The binder covered a mostly helical surface of the small ribosomal subunit protein bS20 from Bacillales. One helix presented glutamates, a lysine and a glutamine among aliphatic side chains, and the C-terminal helix supplied the rest of the site.

Target sequence: MPNIKSAKKRVRVNEDARALNAAFKSDMRTAVKRVEKLVNSNDAEGAKEALQTAVKKVDKAVQRGALHKNNGNRTKSRLTKQVNAL

Starting antibody Fv: VH: QVQLVQSGAEVKKPGASVKVSCKASGYTFTGRRINWMRQAPGQGLEWMGWISPNSGSTKYADKFQGRVTFTLDTSISTAYMELSRLRSDDTAVYYCARPRNGIFGWAYWGQGTLVTVSS VL: DVVMTQSPLSLPVTLGQPASISCRSSQSLLLFGLPISLHWYLQKPGQSPQLLIYKVSNRASGVPDRFSGSGSGTDFTLKISRVEAEDVGVYYCMQDLQYPYTFGQGTKLEIK

All structures and binding effects were computed with a model, not measured. Heavy- and light-chain residues carry the prefixes H: and L:, target residues carry none, and numbering is sequential along each chain.

Initially, H:R32 and H:R33 formed salt bridges with E45 and E49, respectively, and L:D96 paired with K48. H:F104 rested on A44 and K48, while hydrophobic side chains of CDR-L1 spanned both helices.

The first step introduced H:R32L + H:R33Y + L:L34V, replacing both glutamate-bound arginines and a leucine that lay against T80 and N84. The variant underperformed the starting design in silico by a wide margin and could not be placed reliably on the target. Loss of positive charge opposite E45 and E49 was a plausible cause, although the replacements were not separated.

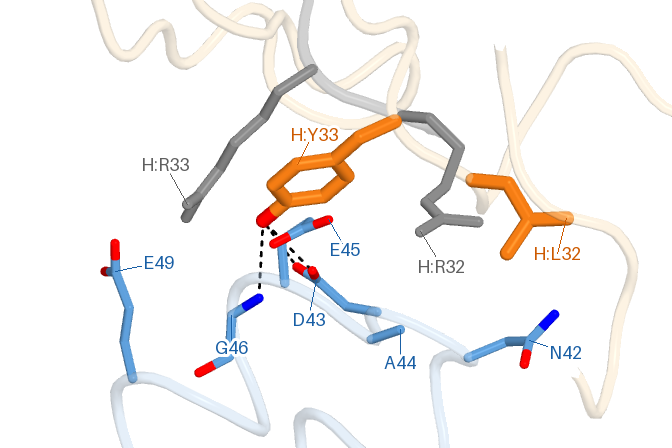
H:R33Y and H:R32L near D43, E45 and E49, with old side chains in gray, new ones in orange and target residues in blue. Only one of the repeated predictions is pictured each time, with dashes for its possible hydrogen bonds; a bond that most other predictions lack is treated as absent in the text.

In H:G102L + H:F104R, the CDR-H3 glycine had only grazed L86, whereas the phenylalanine had covered A44 and K48. The predicted effect was strongly negative, and no dependable binding geometry emerged. Arginine may have been a poor substitute for an aromatic ring beside the positively charged K48, and leucine may have restricted the loop.

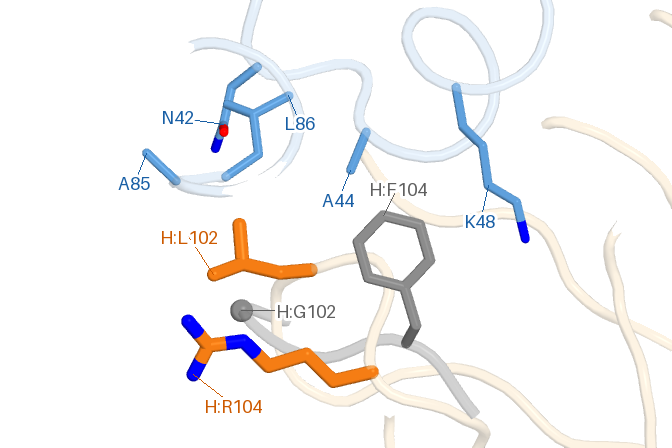
H:F104R and H:G102L with A44, K48 and L86.

The next step, H:R33Y + H:F104W + L:L97H, altered the arginine at E45 and E49, the same phenylalanine, and a leucine that met Q52 through both side chain and backbone. Predicted binding was essentially unchanged, and the starting design was retained. H:W104 additionally reached V83 and hydrogen-bonded to the L86 backbone, while H:Y33 engaged E45 but lacked the E49 salt bridge. L:H97 kept only the backbone bond to Q52, and the hydrogen bonds from L:S37 to K48 and L:Y99 to E49 disappeared. Gains and losses apparently cancelled.

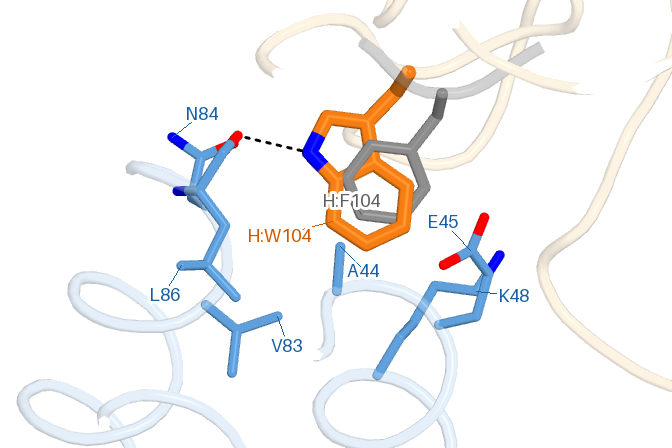
H:F104W with A44, K48, V83 and L86.

H:R33E + L:Y99F changed the residues that held E49 by a salt bridge and a hydrogen bond, respectively. The pair was predicted to destabilize the complex severely, leaving its arrangement uncertain. Placing a carboxylate opposite E45 and E49 probably caused repulsion, compounded by removal of the tyrosine hydroxyl.

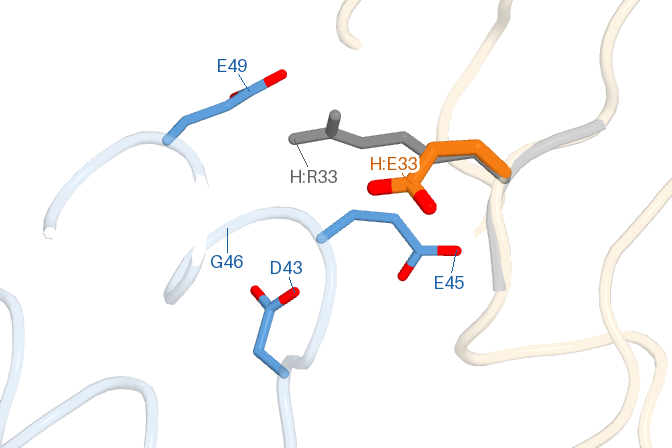
H:R33E, superimposed on the earlier design's pose, near E45 and E49.

The combination H:W50Y + L:L34H + L:L97H replaced a tryptophan at the fringe of E49, the leucine on T80 and N84, and the leucine on Q52. It underperformed in silico. H:Y50 remained peripheral, L:H34 touched T80 but not N84, and L:H97 scarcely reached Q52. Although L:I36 picked up contact with N84, the polar imidazoles seemed to fit this surface less well than the leucines had.

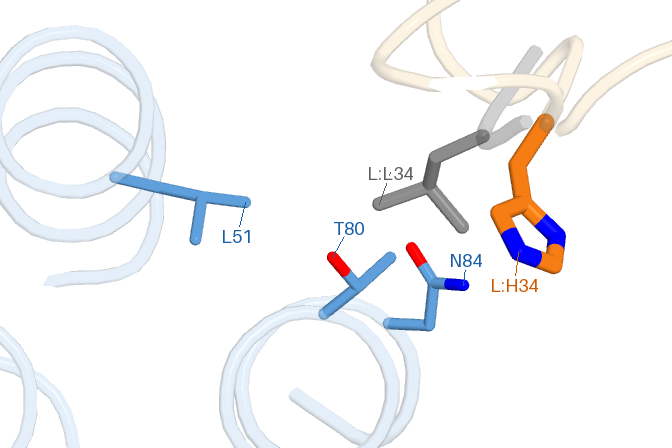
L:L34H with L51, T80 and N84.

L:S37K + L:L97K placed lysines where serine had hydrogen-bonded to K48 and leucine had engaged Q52. A large negative effect was predicted. The model settled on no trustworthy pose, but long cationic side chains near K48 could have introduced both crowding and repulsion.

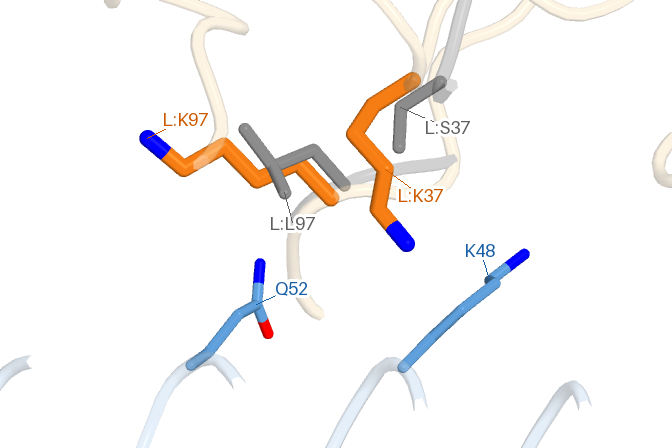
L:S37K and L:L97K with K48 and Q52.

With H:W50R + L:L97Y, the tryptophan bordering E49 and the leucine on Q52 were varied again. The variant performed on a par with the starting design in silico and was not adopted. H:R50 formed a salt bridge with E49, and L:K55 bonded to the L86 backbone. However, L:Y97 only brushed K48 and Q52, and L:L31 left L51, so weaker packing may have offset the new polar interactions.

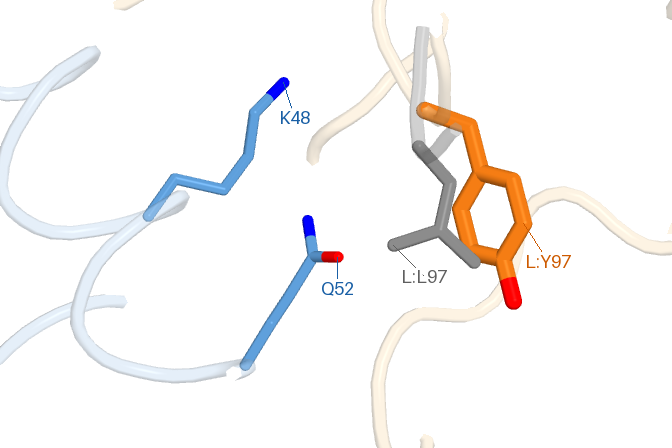
L:L97Y with K48 and Q52.

The following step combined H:R33K + L:F32E + L:K55S. The arginine had paired with E49, the phenylalanine had lain across K76 and T80, and the lysine had been marginally in contact with N84. The set was predicted to destabilize the complex greatly, and its contacts could not be assigned with confidence. Since H:K33 preserved the charge, loss of the aromatic surface was a reasonable suspect, though lysine need not reproduce arginine's geometry.

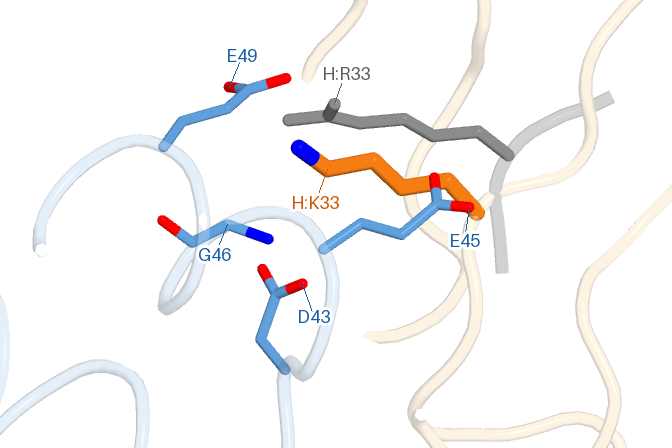
H:R33K with D43, E45, G46 and E49.

H:G31N + H:I103R + L:L34V changed two heavy-chain residues without persistent target contacts and shortened the leucine on T80 and N84. This variant outperformed the starting design in silico and became the best design so far, with all three replacements carried forward. L:V34 preserved the leucine's contacts, H:R103 lightly approached A44 and L86, and H:N31 made no stable contact. L:I36 also gained packing against N84, and L:K55 bonded to the L86 backbone. The smaller valine may have let the light chain settle closer, and arginine may have complemented the nearby C-terminal carboxylate. Valine's presence in the first step showed that it did not guarantee a gain.

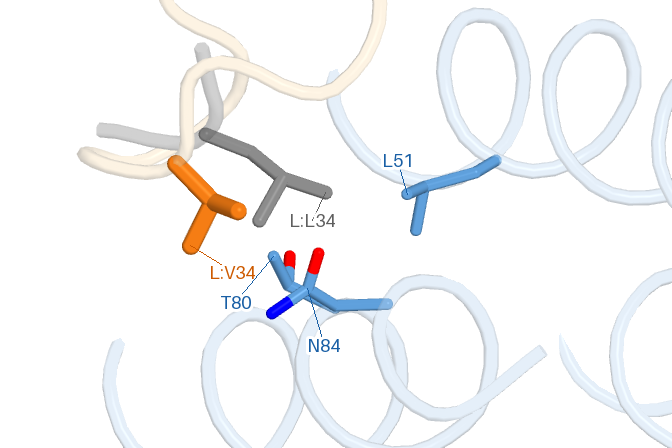
L:L34V with L51, T80 and N84.

On this background, L:I36M + L:S37K + L:Y99F replaced the isoleucine against K48 and N84 and the residues hydrogen-bonded to K48 and E49. The predicted effect was strongly negative, with no well-defined complex. L:S37K and L:Y99F had each appeared in an earlier large loss, suggesting that one or both hydroxyl-bearing residues mattered, but neither was changed alone.

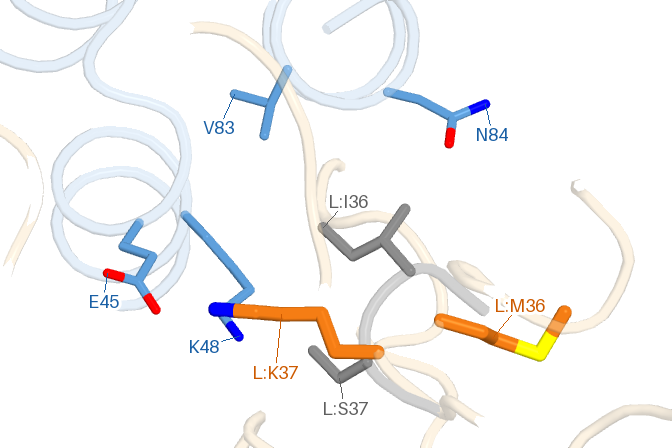
L:S37K and L:I36M, superimposed on the earlier design's pose, near K48, V83 and N84.

Next came H:W106H + L:I36E + L:D96Y. The tryptophan had donated a hydrogen bond to E45, the isoleucine had touched K48 and N84, and the aspartate had bound K48 while lying near the like-charged E45. The variant greatly underperformed the best design so far in silico, and its placement was unresolved. Losing the K48 salt bridge and adjacent hydrophobic packing probably outweighed any relief of repulsion from E45.

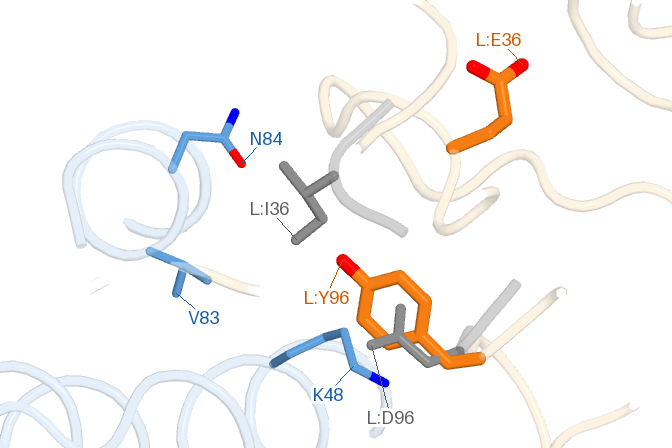
L:D96Y and L:I36E with K48, V83 and N84.

L:L31I + L:I36L exchanged aliphatic isomers in CDR-L1, where the leucine had contacted L51 and Q52 and the isoleucine K48 and N84. The exchange was predicted to stabilize the complex, and both replacements were kept in the new best design so far. L:I31 added K48 to its predecessor's contacts, and L:L36 remained against K48 and N84. L:K55 gained a hydrogen bond to N84, while H:F104 lost a contact with L86. Shifting the branch points apparently improved the fit around the aliphatic stem of K48 without changing size or charge.

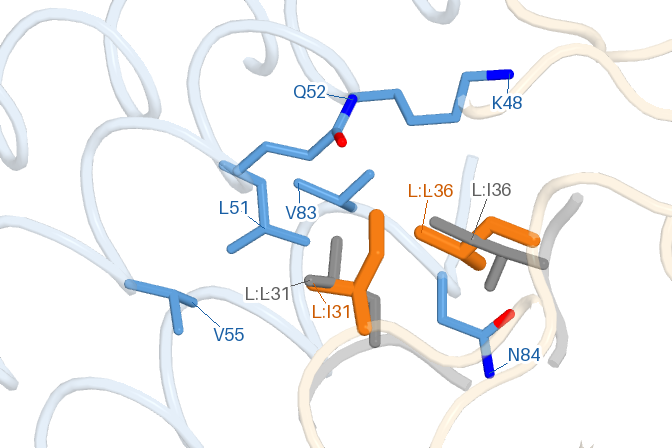
L:L31I and L:I36L with K48, L51, Q52 and N84.

In L:I31D + L:Y101K, charged residues replaced the isoleucine on K48, L51 and Q52 and a tyrosine at the edge of E49. The predicted effect was negative. L:K101 formed a salt bridge with E45, but L:D31 hardly touched Q52, L:F32 lost contact with N73 and S77, and L:V34 left N84. The short carboxylate likely loosened CDR-L1 packing more than the new ion pair could compensate for.

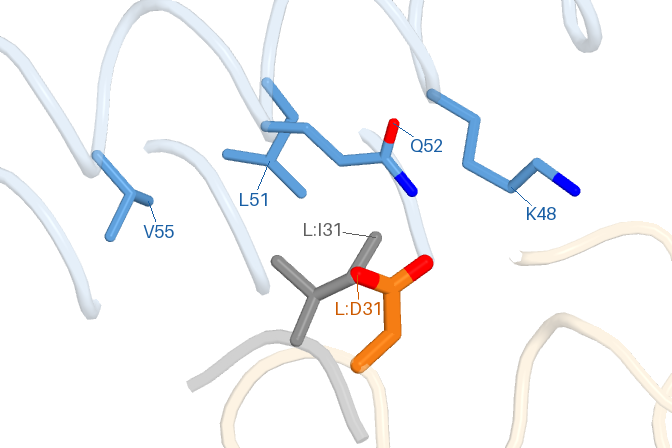
L:I31D with K48, L51, Q52 and V55.

H:P99S + H:F104I + L:I31E altered that isoleucine together with the proline against E45 and the phenylalanine over A44 and K48. In silico, the variant underperformed heavily. H:S99 and L:E31 made only glancing contacts, and H:I104 kept A44 but not K48. The hydrogen bonds from H:G102 to N42 and H:W106 to E45 were also lost. Reduced nonpolar cover of K48 by both chains offered a likely explanation.

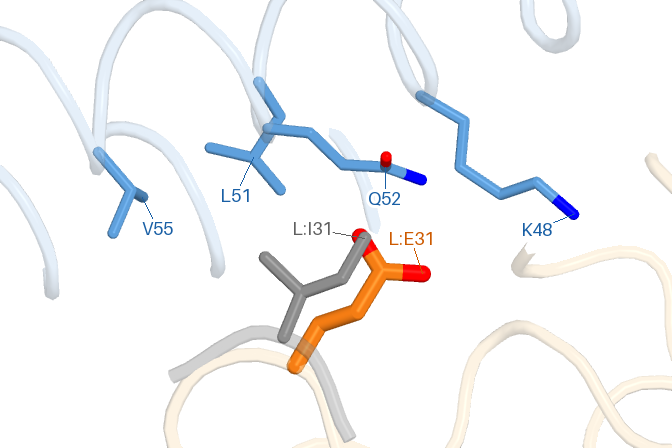
L:I31E with K48, L51, Q52 and V55.

A related set, H:F104I + L:I31E + L:V34P, changed the same neighbours of K48 along with the valine on T80 and N84. It was predicted to destabilize the complex strongly. Here H:I104 retained both A44 and K48, but L:E31 had no lasting target contact, L:P34 touched only N84, and L:K55 lost its bond to N84. The result was consistent with a hydrophobic preference at L:31, although no variant isolated that position.

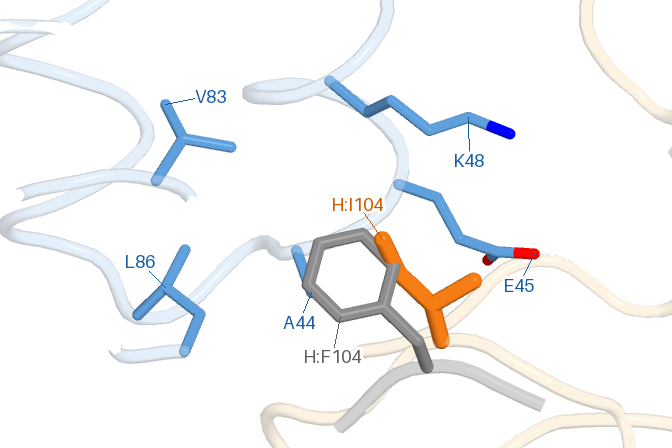
H:F104I with A44, K48, V83 and L86.

The step H:G102R + L:F32L replaced the glycine whose backbone bonded to that of N42 and the ring lying on N73, K76 and S77. It underperformed the best design so far in silico. H:R102 hydrogen-bonded to N42 without the backbone pairing, and L:L32 contacted K76 and T80. H:R32 switched from the N42 backbone to E45, which H:P99 and H:W106 released. A shifted CDR-H3, the missing ring, or both could have been responsible.

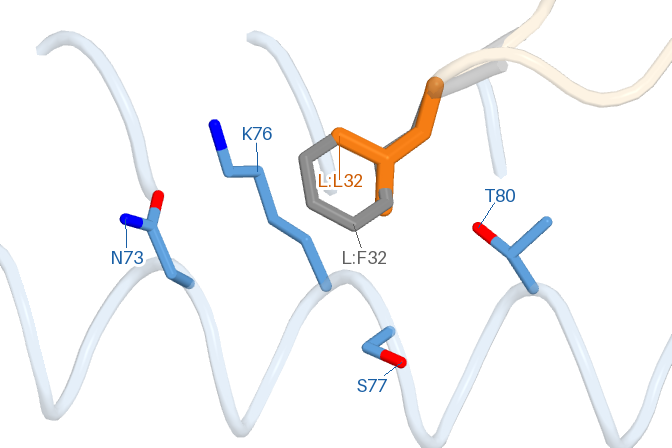
L:F32L with N73, K76, S77 and T80.

H:G102L + L:L36I replaced the same N42-bonded glycine and restored isoleucine where leucine had met K48 and N84. The predicted effect was negative. L:I36 kept those partners, so its contacts did not explain the loss. H:L102 leaned on N42 without the backbone bond, and the rearrangement around E45 recurred. This shared response to arginine and leucine suggested that glycine permitted a loop conformation that bulky side chains disturbed.

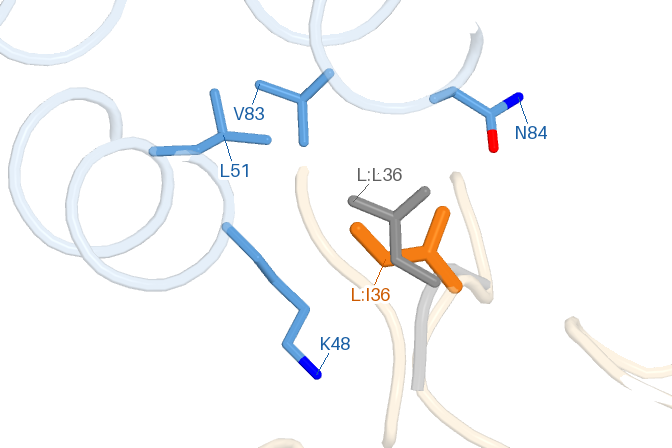
L:L36I with K48, L51, V83 and N84.

The best design overall carried H:G31N + H:I103R + L:L31I + L:L34V + L:I36L. It outperformed the starting design in silico by a large margin, although its interface was predicted with only moderate confidence.

Final sequence: VH: QVQLVQSGAEVKKPGASVKVSCKASGYTFTNRRINWMRQAPGQGLEWMGWISPNSGSTKYADKFQGRVTFTLDTSISTAYMELSRLRSDDTAVYYCARPRNGRFGWAYWGQGTLVTVSS VL: DVVMTQSPLSLPVTLGQPASISCRSSQSLLIFGVPLSLHWYLQKPGQSPQLLIYKVSNRASGVPDRFSGSGSGTDFTLKISRVEAEDVGVYYCMQDLQYPYTFGQGTKLEIK

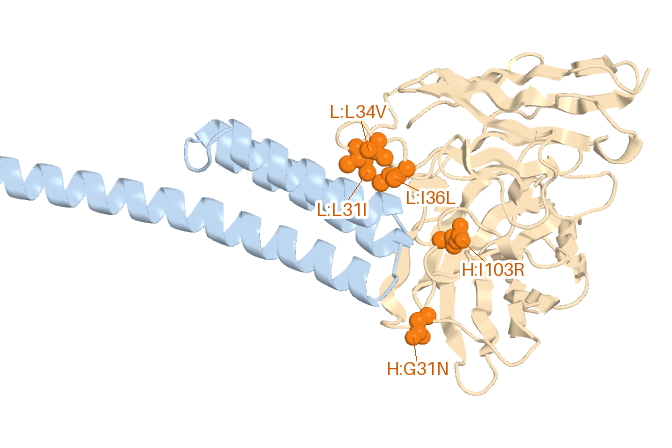
The final complex, with the target in pale blue, the binder in pale orange and side chains that differ from the start as orange spheres.

Taken together, the predictions favored a binder that enclosed K48, with L:D96 and L:S37 as polar partners and H:F104, L:I31 and L:L36 as hydrophobic cover. They favored positive charge and hydrogen-bond donors opposite E45 and E49, supplied by H:R33, H:W106 and L:Y99. Along the C-terminal helix, the preferred design used an aromatic L:F32, a compact aliphatic L:V34 and hydrogen bonds from L:K55, while L:L97 held Q52 and H:G102 paired with the N42 backbone.

Because replacements always came in combination, preferences at single positions remained inferences. The predictions disfavored sets that put acidic residues on the hydrophobic positions of CDR-L1, lysine or arginine at L:37 or H:104, or bulk at H:102, as well as sets that removed L:D96 or reversed the charge at H:33. Added salt bridges brought no predicted gain when packing was lost alongside them. The favored designs kept the polar network around E45, K48 and E49 and made small changes of aliphatic shape beside it.